# Helices and a Loop Against a Leucine-Rich Repeat Surface

The target was a leucine-rich repeat domain-containing protein from Eubacterium sp. OM08-24, and the starting design was an 82-residue minibinder.

Target sequence: MKYPDGKKDTSYIIPDGVTSIGDFAFMYCISLKSITIPDSVTSIEEDAFSQCKSLKSITIPNSVTSIGDGAFMNCESLQSITIPDSVTSIGKSALFSCESLKSITIPDSVTSIEDTGFSWCESLKSITIPDSVTNTGNHAFMRCTALESITIPESVTSIGDSAFYHCDNLTICAPAGSYAIEYAKSNSIKFKRNLIFV

Starting design: MKLYEKFEIKYPKSKEEFIENYKKIKKLLLDFYKEIFSLAKEKGISSNDKFKKNDDDIVEFRKRQKKKMDELFEYYKKNVKQ

Predicted structure:
């Protein structure tokens, strides 16, 4: 038996032909554990899944190019999210308070980590910032209290205010001479120089 | 907290008012972070030292905002949502 496929109140299949998941579309759907997004969807808008407190996982189809501000804000039970390489934009606070999120792969098409994007991701243990990213926003990883390592590429030349506030276990892994190493020094954050050949 | 007292958040009479309340509470939270950390930056104080002294306020403010938003949702669900 598939996990929870017999319960209409806990799962939903968005009809084929829907092209966007609009602002607040599933906000406070507190009983929703899973959702199926069809390949016709090209955008997930502001706060579309905000406060989906029981949502455990979600797969974003490769038709989607943008994820709006706060799209998964307070998805407290979200353990995994698959974001495809078609996504070029992930909004501010998009994964704010995804308290159960253990890992995430940021697609190579994203150019910035927005303000508060991963704030309060208290279960996130590690993350790799792709070479496409040039900056992180303010408070981007604030209170990622389980975060042990972040890999930051040479392309990142700006890290926002208090981006790692209360990341007490964090080591920044970055190339020698990079902005991220100087940032770690200036902010008394542990760091390691990673291998530039990888 | 000064920022919280600047916004009156009333029980919603419609879906539109509920969404407006959500937007206000989200803004209050994000503005609170801007305010509490900007003082450290303005003074040139290490943000790490200032943050540890203010951490109880940060945790408590988030808890109050989450509780307030859940209270508004329960009211909306019971009295407005059909």
């Amino acid at each position: 038996m598939k996990y929870p496929d017999g319960k209409k109140d806990t799962s939903y299949i968005i009809p084929d032909g829907v092209t966007s998941i609009g602002d607040f579309a599933f906000m406070y759907c507190i009983s929703l554990k899973s959702i199926t997004i069809p390949d016709s969807v090209t955008s997930i808008e502001e706060d579309a899944f905000s406060q989906c407190k029981s949502l455990k996982s979600i797969t974003i189809p490769n038709s989607v190019t943008s994820i709006g501000d706060g799209a998964f804000m307070n998805c407290e039970s979200l353990q995994s999210i698959t974001i495809p390489d078609s996504v070029t934009s992930i909004g501010k606070s998009a994964l704010f308070s995804c308290e159960s999120l253990k890992s995430i792969t940021i697609p190579d098409s994203v150019t910035s980590i927005e303000d508060t994007g991963f704030s309060w991701c208290e279960s996130l243990k590690s993350i790799t910032i792709p070479d496409s990213v040039t900056n992180t926003g303010n408070h981007a990883f604030m209170r990622c209290t389980a975060l042990e390592s972040i890999t930051i590429p040479e392309s990142v030349t700006s890290i926002g205010d208090s981006a790692f506030y209360h990341c007490d276990n964090l080591t920044i892994c970055a190339p020698a001479g990079s902005y991220a190493i100087e940032y770690a020094k200036s902010n008394s954050i542990k760091f390691k120089r990673n291998l530039i050949f990888v | 907290m000064k920022l919280y007292e600047k916004f009156e958040i009333k029980y919603p009479k419609s879906k539109e008012e509920f969404i407006e309340n959500y937007k206000k509470i989200k803004k209050l939270l994000l503005d609170f972070y801007k305010e509490i950390f900007s003082l450290a930056k303005e003074k040139g104080i290490s943000s790490n030292d200032k943050f540890k002294k203010n951490d109880d306020d940060i945790v408590e403010f988030r808890k109050r905002q989450k509780k307030k938003m859940d209270e508004l949702f329960e009211y909306y669900k019971k009295n407005v949502k059909q």

The binder laid two helices, joined by a loop, across the target's repeats. Its first helix met an aromatic stretch running from target F24 through F96 to Y165. Its second reached target Y28 and W120 and paired with several charged residues. Every structure and binding outcome here was computed, and none was measured.

Each candidate was made from, and compared with, the best design so far, called the working design.

## 1. R62->V and F73->I

In the second helix, R62 hydrogen-bonded to target S97, paired with E99 and leaned on W120, while F73 rested against target Y28 and I30. With both mutations in place, the binder appeared in prediction to fall far short of the working design, which was retained. No reliable pose emerged to explain this, although valine can supply neither charge nor side-chain hydrogen bonds.

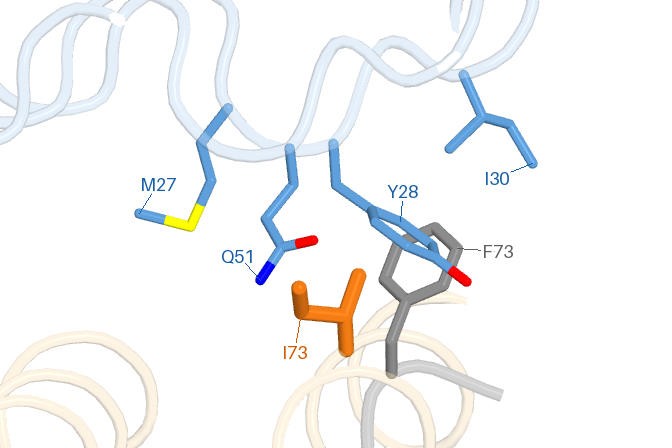
F73->I near target M27, Y28, I30 and Q51, with the old side chain gray, the new one orange and target residues blue. Only one of the repeated predictions is pictured each time, with dashes for its possible hydrogen bonds; a bond that most other predictions lack is treated as absent in the text.

## 2. F51->M and I58->L

The loop's F51 grazed target Y165, and the second helix's I58 lay against it. These mutations probably made little difference to predicted binding and were dropped. M51 made a backbone hydrogen bond to that tyrosine and L58 kept the nonpolar contact, suggesting that either aliphatic isomer fitted.

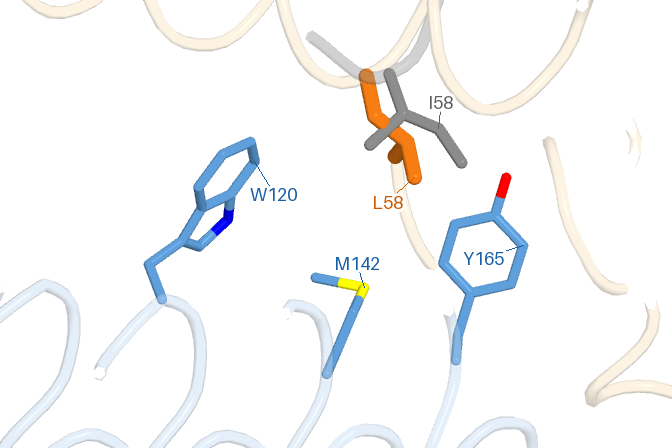
I58->L near target W120, M142 and Y165.

## 3. K41->R and F51->N

K41, in the first helix, formed a salt bridge with target D161, while F51 skimmed target Y165. The variant's predicted affinity was seemingly about the same, and the working design stood. Arginine preserved the bridge and N51 remained peripheral, so position 51 appeared tolerant.

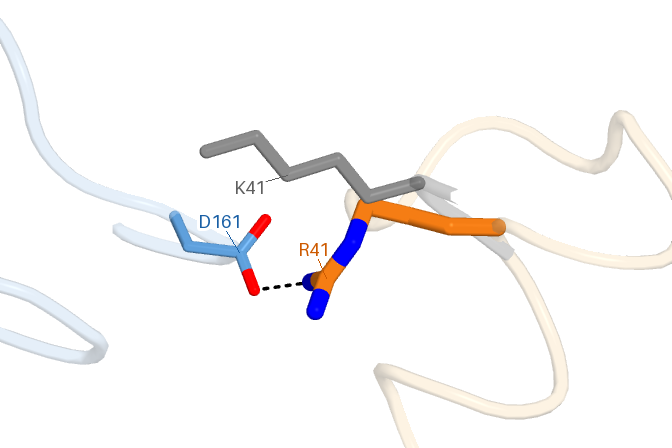
K41->R beside target D161.

## 4. D55->E and I58->D

D55, in the second helix, paired with target R143 and hydrogen-bonded to Y165 and H166. I58 adjoined target Y165. Together, the mutations shifted predicted binding unfavorably and were discarded. E55 still reached target H166, and D58 took over the salt bridge, but both lost target Y165. The relocated charge pair apparently could not compensate.

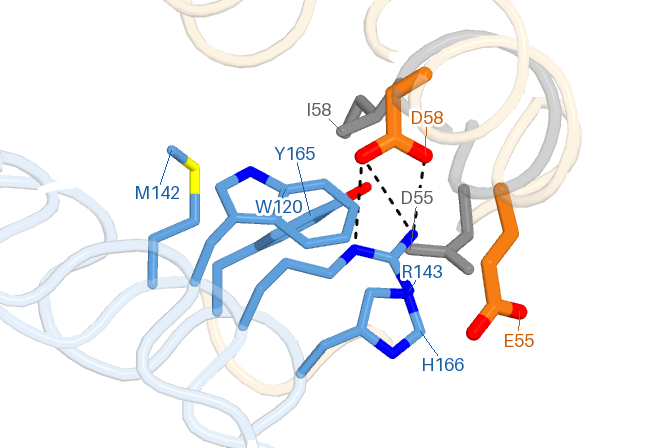
D55->E and I58->D near target R143, Y165 and H166.

## 5. K34->D and R62->K

K34, in the first helix, only brushed target H139, while R62 engaged target S97, E99 and W120. With these mutations, the binder was predicted to outbind the working design, and replaced it. D34 hydrogen-bonded to target H139, and K62 kept arginine's partners while adding target F96. Lysine plausibly suited a site with aromatic walls and an acidic edge, but neither mutation was isolated. Binder Y22 also shifted from target F24 and D47 toward Y28 and Q51.

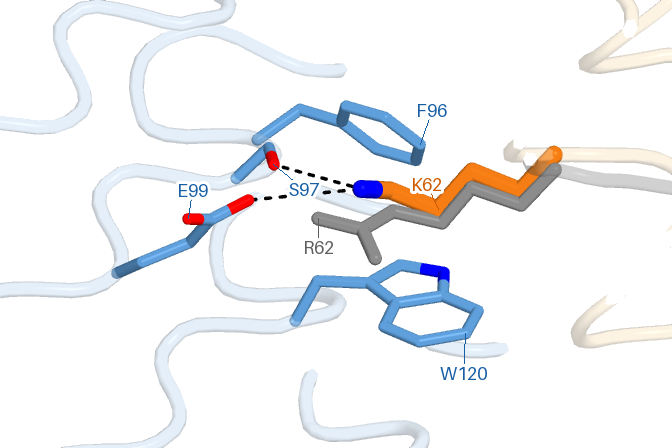
R62->K among target F96, S97, E99 and W120.

## 6. I9->F, S46->N, S47->T and F73->Y

I9 lay outside the interface. In the connecting loop, S46 grazed target N187, and S47 touched target D161 and hydrogen-bonded to the S162 backbone. F73 met target Y28. The set probably improved predicted binding, and all four were carried forward. N46 settled against target N187, T47 kept the backbone bond, Y73 stayed on target Y28, and F9 remained uninvolved. A better-seated loop was a possible, unproven explanation.

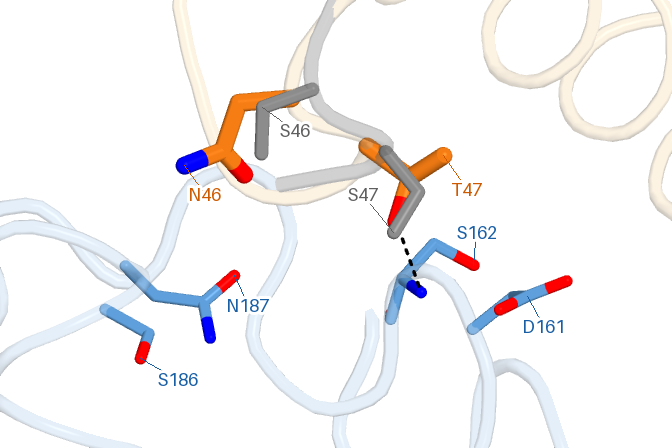
S47->T and S46->N near target D161, S162, S186 and N187.

## 7. L30->F and E60->D

L30, in the first helix, contacted target F96 and T116, whereas E60, in the second, had no lasting partner. Predicted affinity seemed essentially unchanged, and neither mutation was kept. F30 additionally reached target M73 and S93, and D60 stayed idle. Lost contacts at binder N48 and I58 may have offset the larger ring's reach.

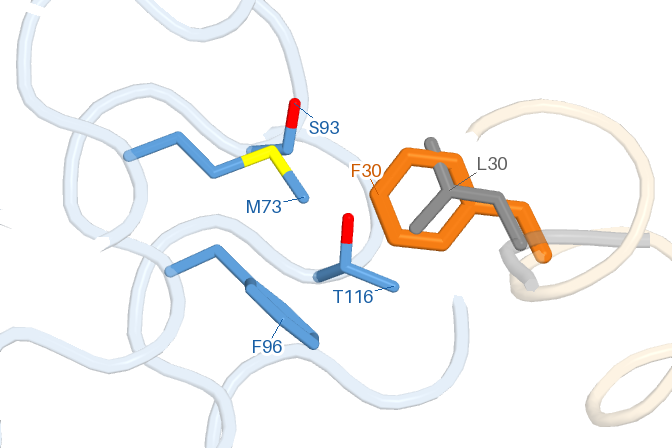
L30->F near target M73, S93, F96 and T116.

## 8. N46->Q, N48->W, I58->W and V59->E

N46 touched target N187. The loop's N48 hydrogen-bonded to the target backbone from A163 to Y165, and to Y183 and N187. I58 met target W120 and Y165, and V59 also met W120. Placed in the working design, these mutations shifted predicted binding sharply downward and were rejected. Q46 and W48 disengaged and W58 lost target W120, although E59 paired with target R143. The likeliest cost was N48's network, since tryptophan cannot mimic a compact amide that both donates and accepts hydrogen bonds.

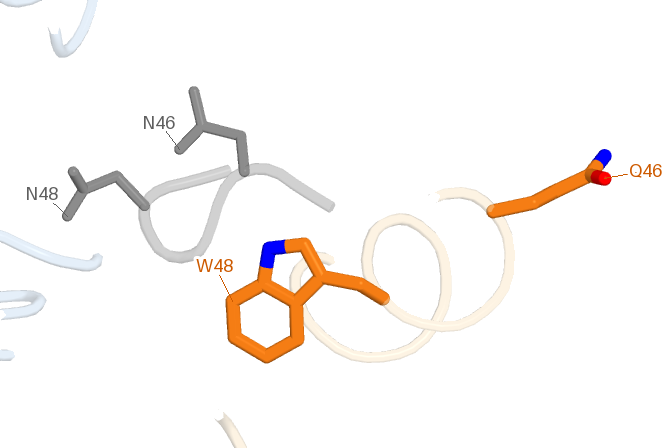
N48->W and N46->Q, with the old binder laid onto the new pose and no target residue close enough to draw.

## 9. K26->Y, Y33->Q, N54->D and V59->L

In the first helix, K26 bridged target E46 and D47, while Y33 touched target F96, H139 and M142 and hydrogen-bonded to W120. N54 grazed target Y165, and V59 met target W120. So mutated, the binder was predicted to underperform the working design badly, and was set aside. Y26 found target F96 and S93 but forfeited both salt bridges, and Q33 retained only target M142. D54 and L59 changed little, which pointed to the first-helix losses.

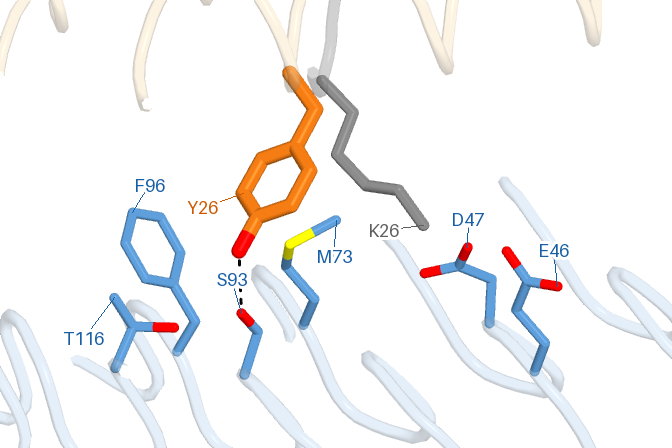
K26->Y near target E46, D47, M73, S93 and F96.

## 10. L29->F, F37->E, T47->S and Y73->F

In the first helix, L29 touched target F96, and F37 nestled among target H139, M142, S162 and Y165. T47 held target S162, and Y73 met target Y28. These mutations probably impaired predicted binding severely and were not adopted. F29 and F73 kept those partners, but S47 let go. E37 hydrogen-bonded to target S162, yet gave up the ring's other contacts and brought negative charge beside target D161, a likely repulsion.

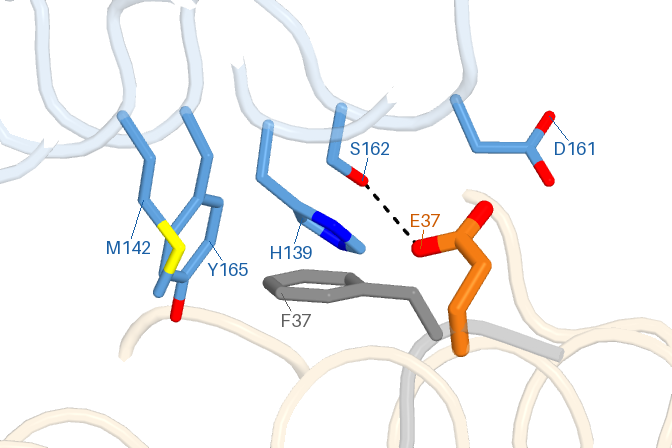
F37->E near target H139, M142, D161, S162 and Y165.

## 11. N46->T, T47->H, D55->A and D70->I

N46 and T47 held the loop against target N187 and S162. D55 engaged target R143, Y165 and H166, while D70, further along the second helix, bonded to target Y28 and K53. The variant's computed affinity was far lower, so the working design remained. T46 disengaged, and H47 traded its hydrogen bond to target S162 for one to N187. A55 and I70 each surrendered a salt bridge and side-chain hydrogen bonding, plausibly loosening the helix at two places.

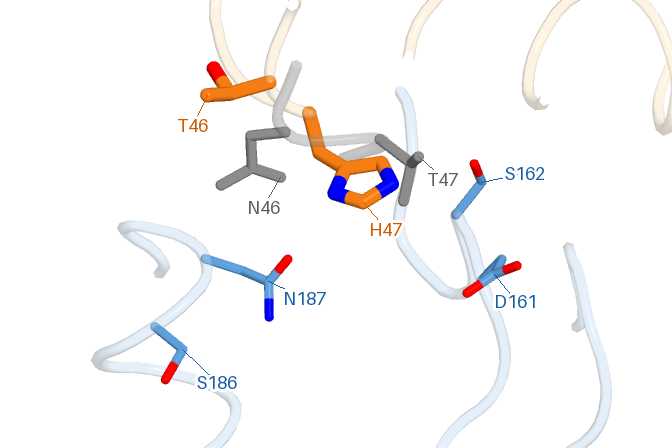
T47->H and N46->T near target D161, S162, S186 and N187.

## 12. L30->F, D34->K, T47->K and K62->R

L30 touched target F96 and T116. D34 and T47 hydrogen-bonded to target H139 and S162, respectively, and K62 paired with target E99. The combination moved predicted binding unfavorably and was dropped. F30 kept leucine's partners, but K34 and K47 lost their bonds, and R62 gained target N74 while missing E99. Undoing candidate 5 and unseating the loop could both have contributed.

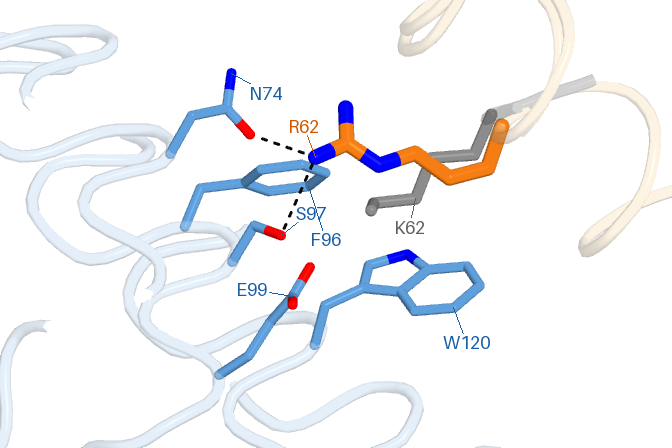
K62->R near target N74, F96, S97, E99 and W120.

## 13. I19->L and L30->F

In the first helix, I19 rested on target F24, and L30 on target F96 and T116. With these mutations, the modelled binder roughly matched the working design, which stayed. L19 preserved its contact, as might be expected of an isomer, and F30 again added target M73 and S93 without evident benefit.

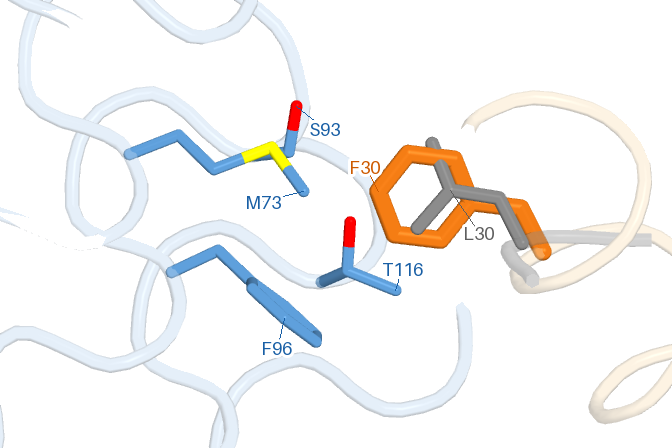
L30->F beside target M73, S93, F96 and T116.

## 14. Y33->S, K41->Y, V59->Y and K62->V

Y33 spanned target F96, W120, H139 and M142, and K41 paired with target D161. V59 and K62 flanked target W120, with K62 also bonding to target S97 and E99. The mutations probably weakened predicted binding greatly and were discarded. S33 merely brushed target H139, Y41 disengaged, and Y59 and V62 touched only target W120. Losing a central ring and two salt bridges at once was the likely cause.

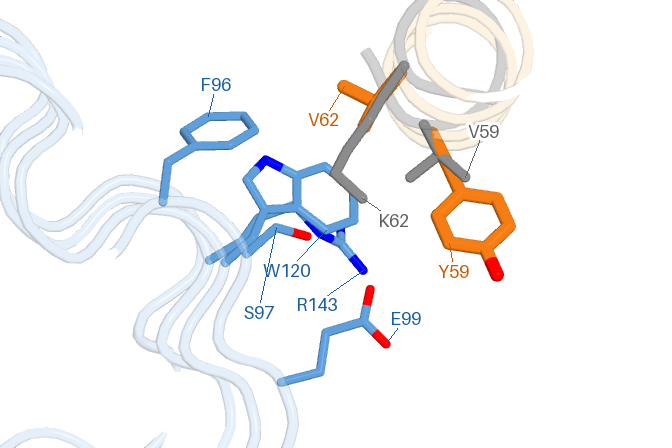
K62->V and V59->Y near target S97, E99, W120 and R143.

## 15. L30->F and R64->E

L30 lay against target F96 and T116, while R64, in the second helix, made no persistent contact. Predicted affinity was seemingly level with that of the working design, which was kept. E64 stayed out of the interface, and F30 again widened its footprint, suggesting that the site had room for a ring but no need of one.

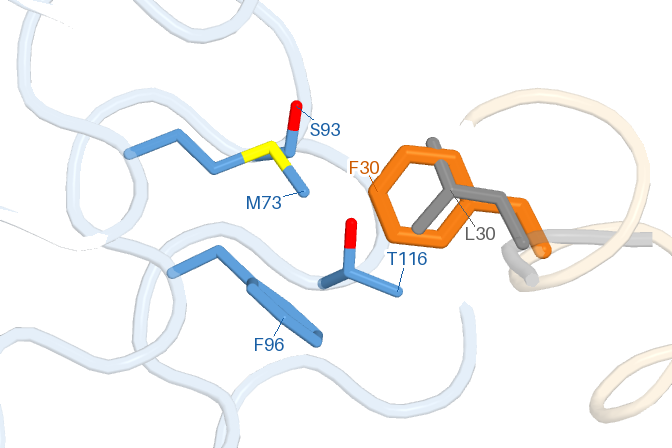
L30->F among target M73, S93, F96 and T116.

## What the target asked of a binder

Candidate 6 was the best overall and was predicted to bind better than the start. It carried I9->F, K34->D, S46->N, S47->T, R62->K and F73->Y, and its modelled interface was confident.

Final design: MKLYEKFEFKYPKSKEEFIENYKKIKKLLLDFYDEIFSLAKEKGINTNDKFKKNDDDIVEFKKRQKKKMDELYEYYKKNVKQ

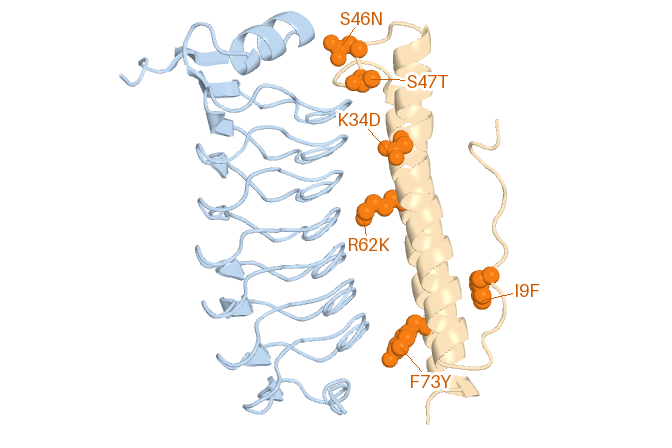
The final complex, with the target pale blue, the binder pale orange and side chains that differ from the start as orange spheres.

Because mutations came in groups, the preferences at single positions were inferences. The predictions favored aromatic binder residues at 33 and 37, covering the target around F96, H139, M142 and Y165, with a moderate aliphatic side chain at 58. Around them, they favored complementary charges: K26 for target E46 and D47, lysine or arginine at 41 for target D161, K62 for target E99, D55 for target R143, and D70 for target K53. Compact polar residues suited the remaining sites, with D34 at target H139, and N46, T47 and especially N48 fastening the loop near target S162 and N187.

Binder positions 19, 30, 51, 60 and 64 tolerated the changes tried. The predictions disfavored candidates that removed the central rings, placed an acid at 37 or 58, crowded the loop with bulky residues, or gave up salt bridges for uncharged side chains.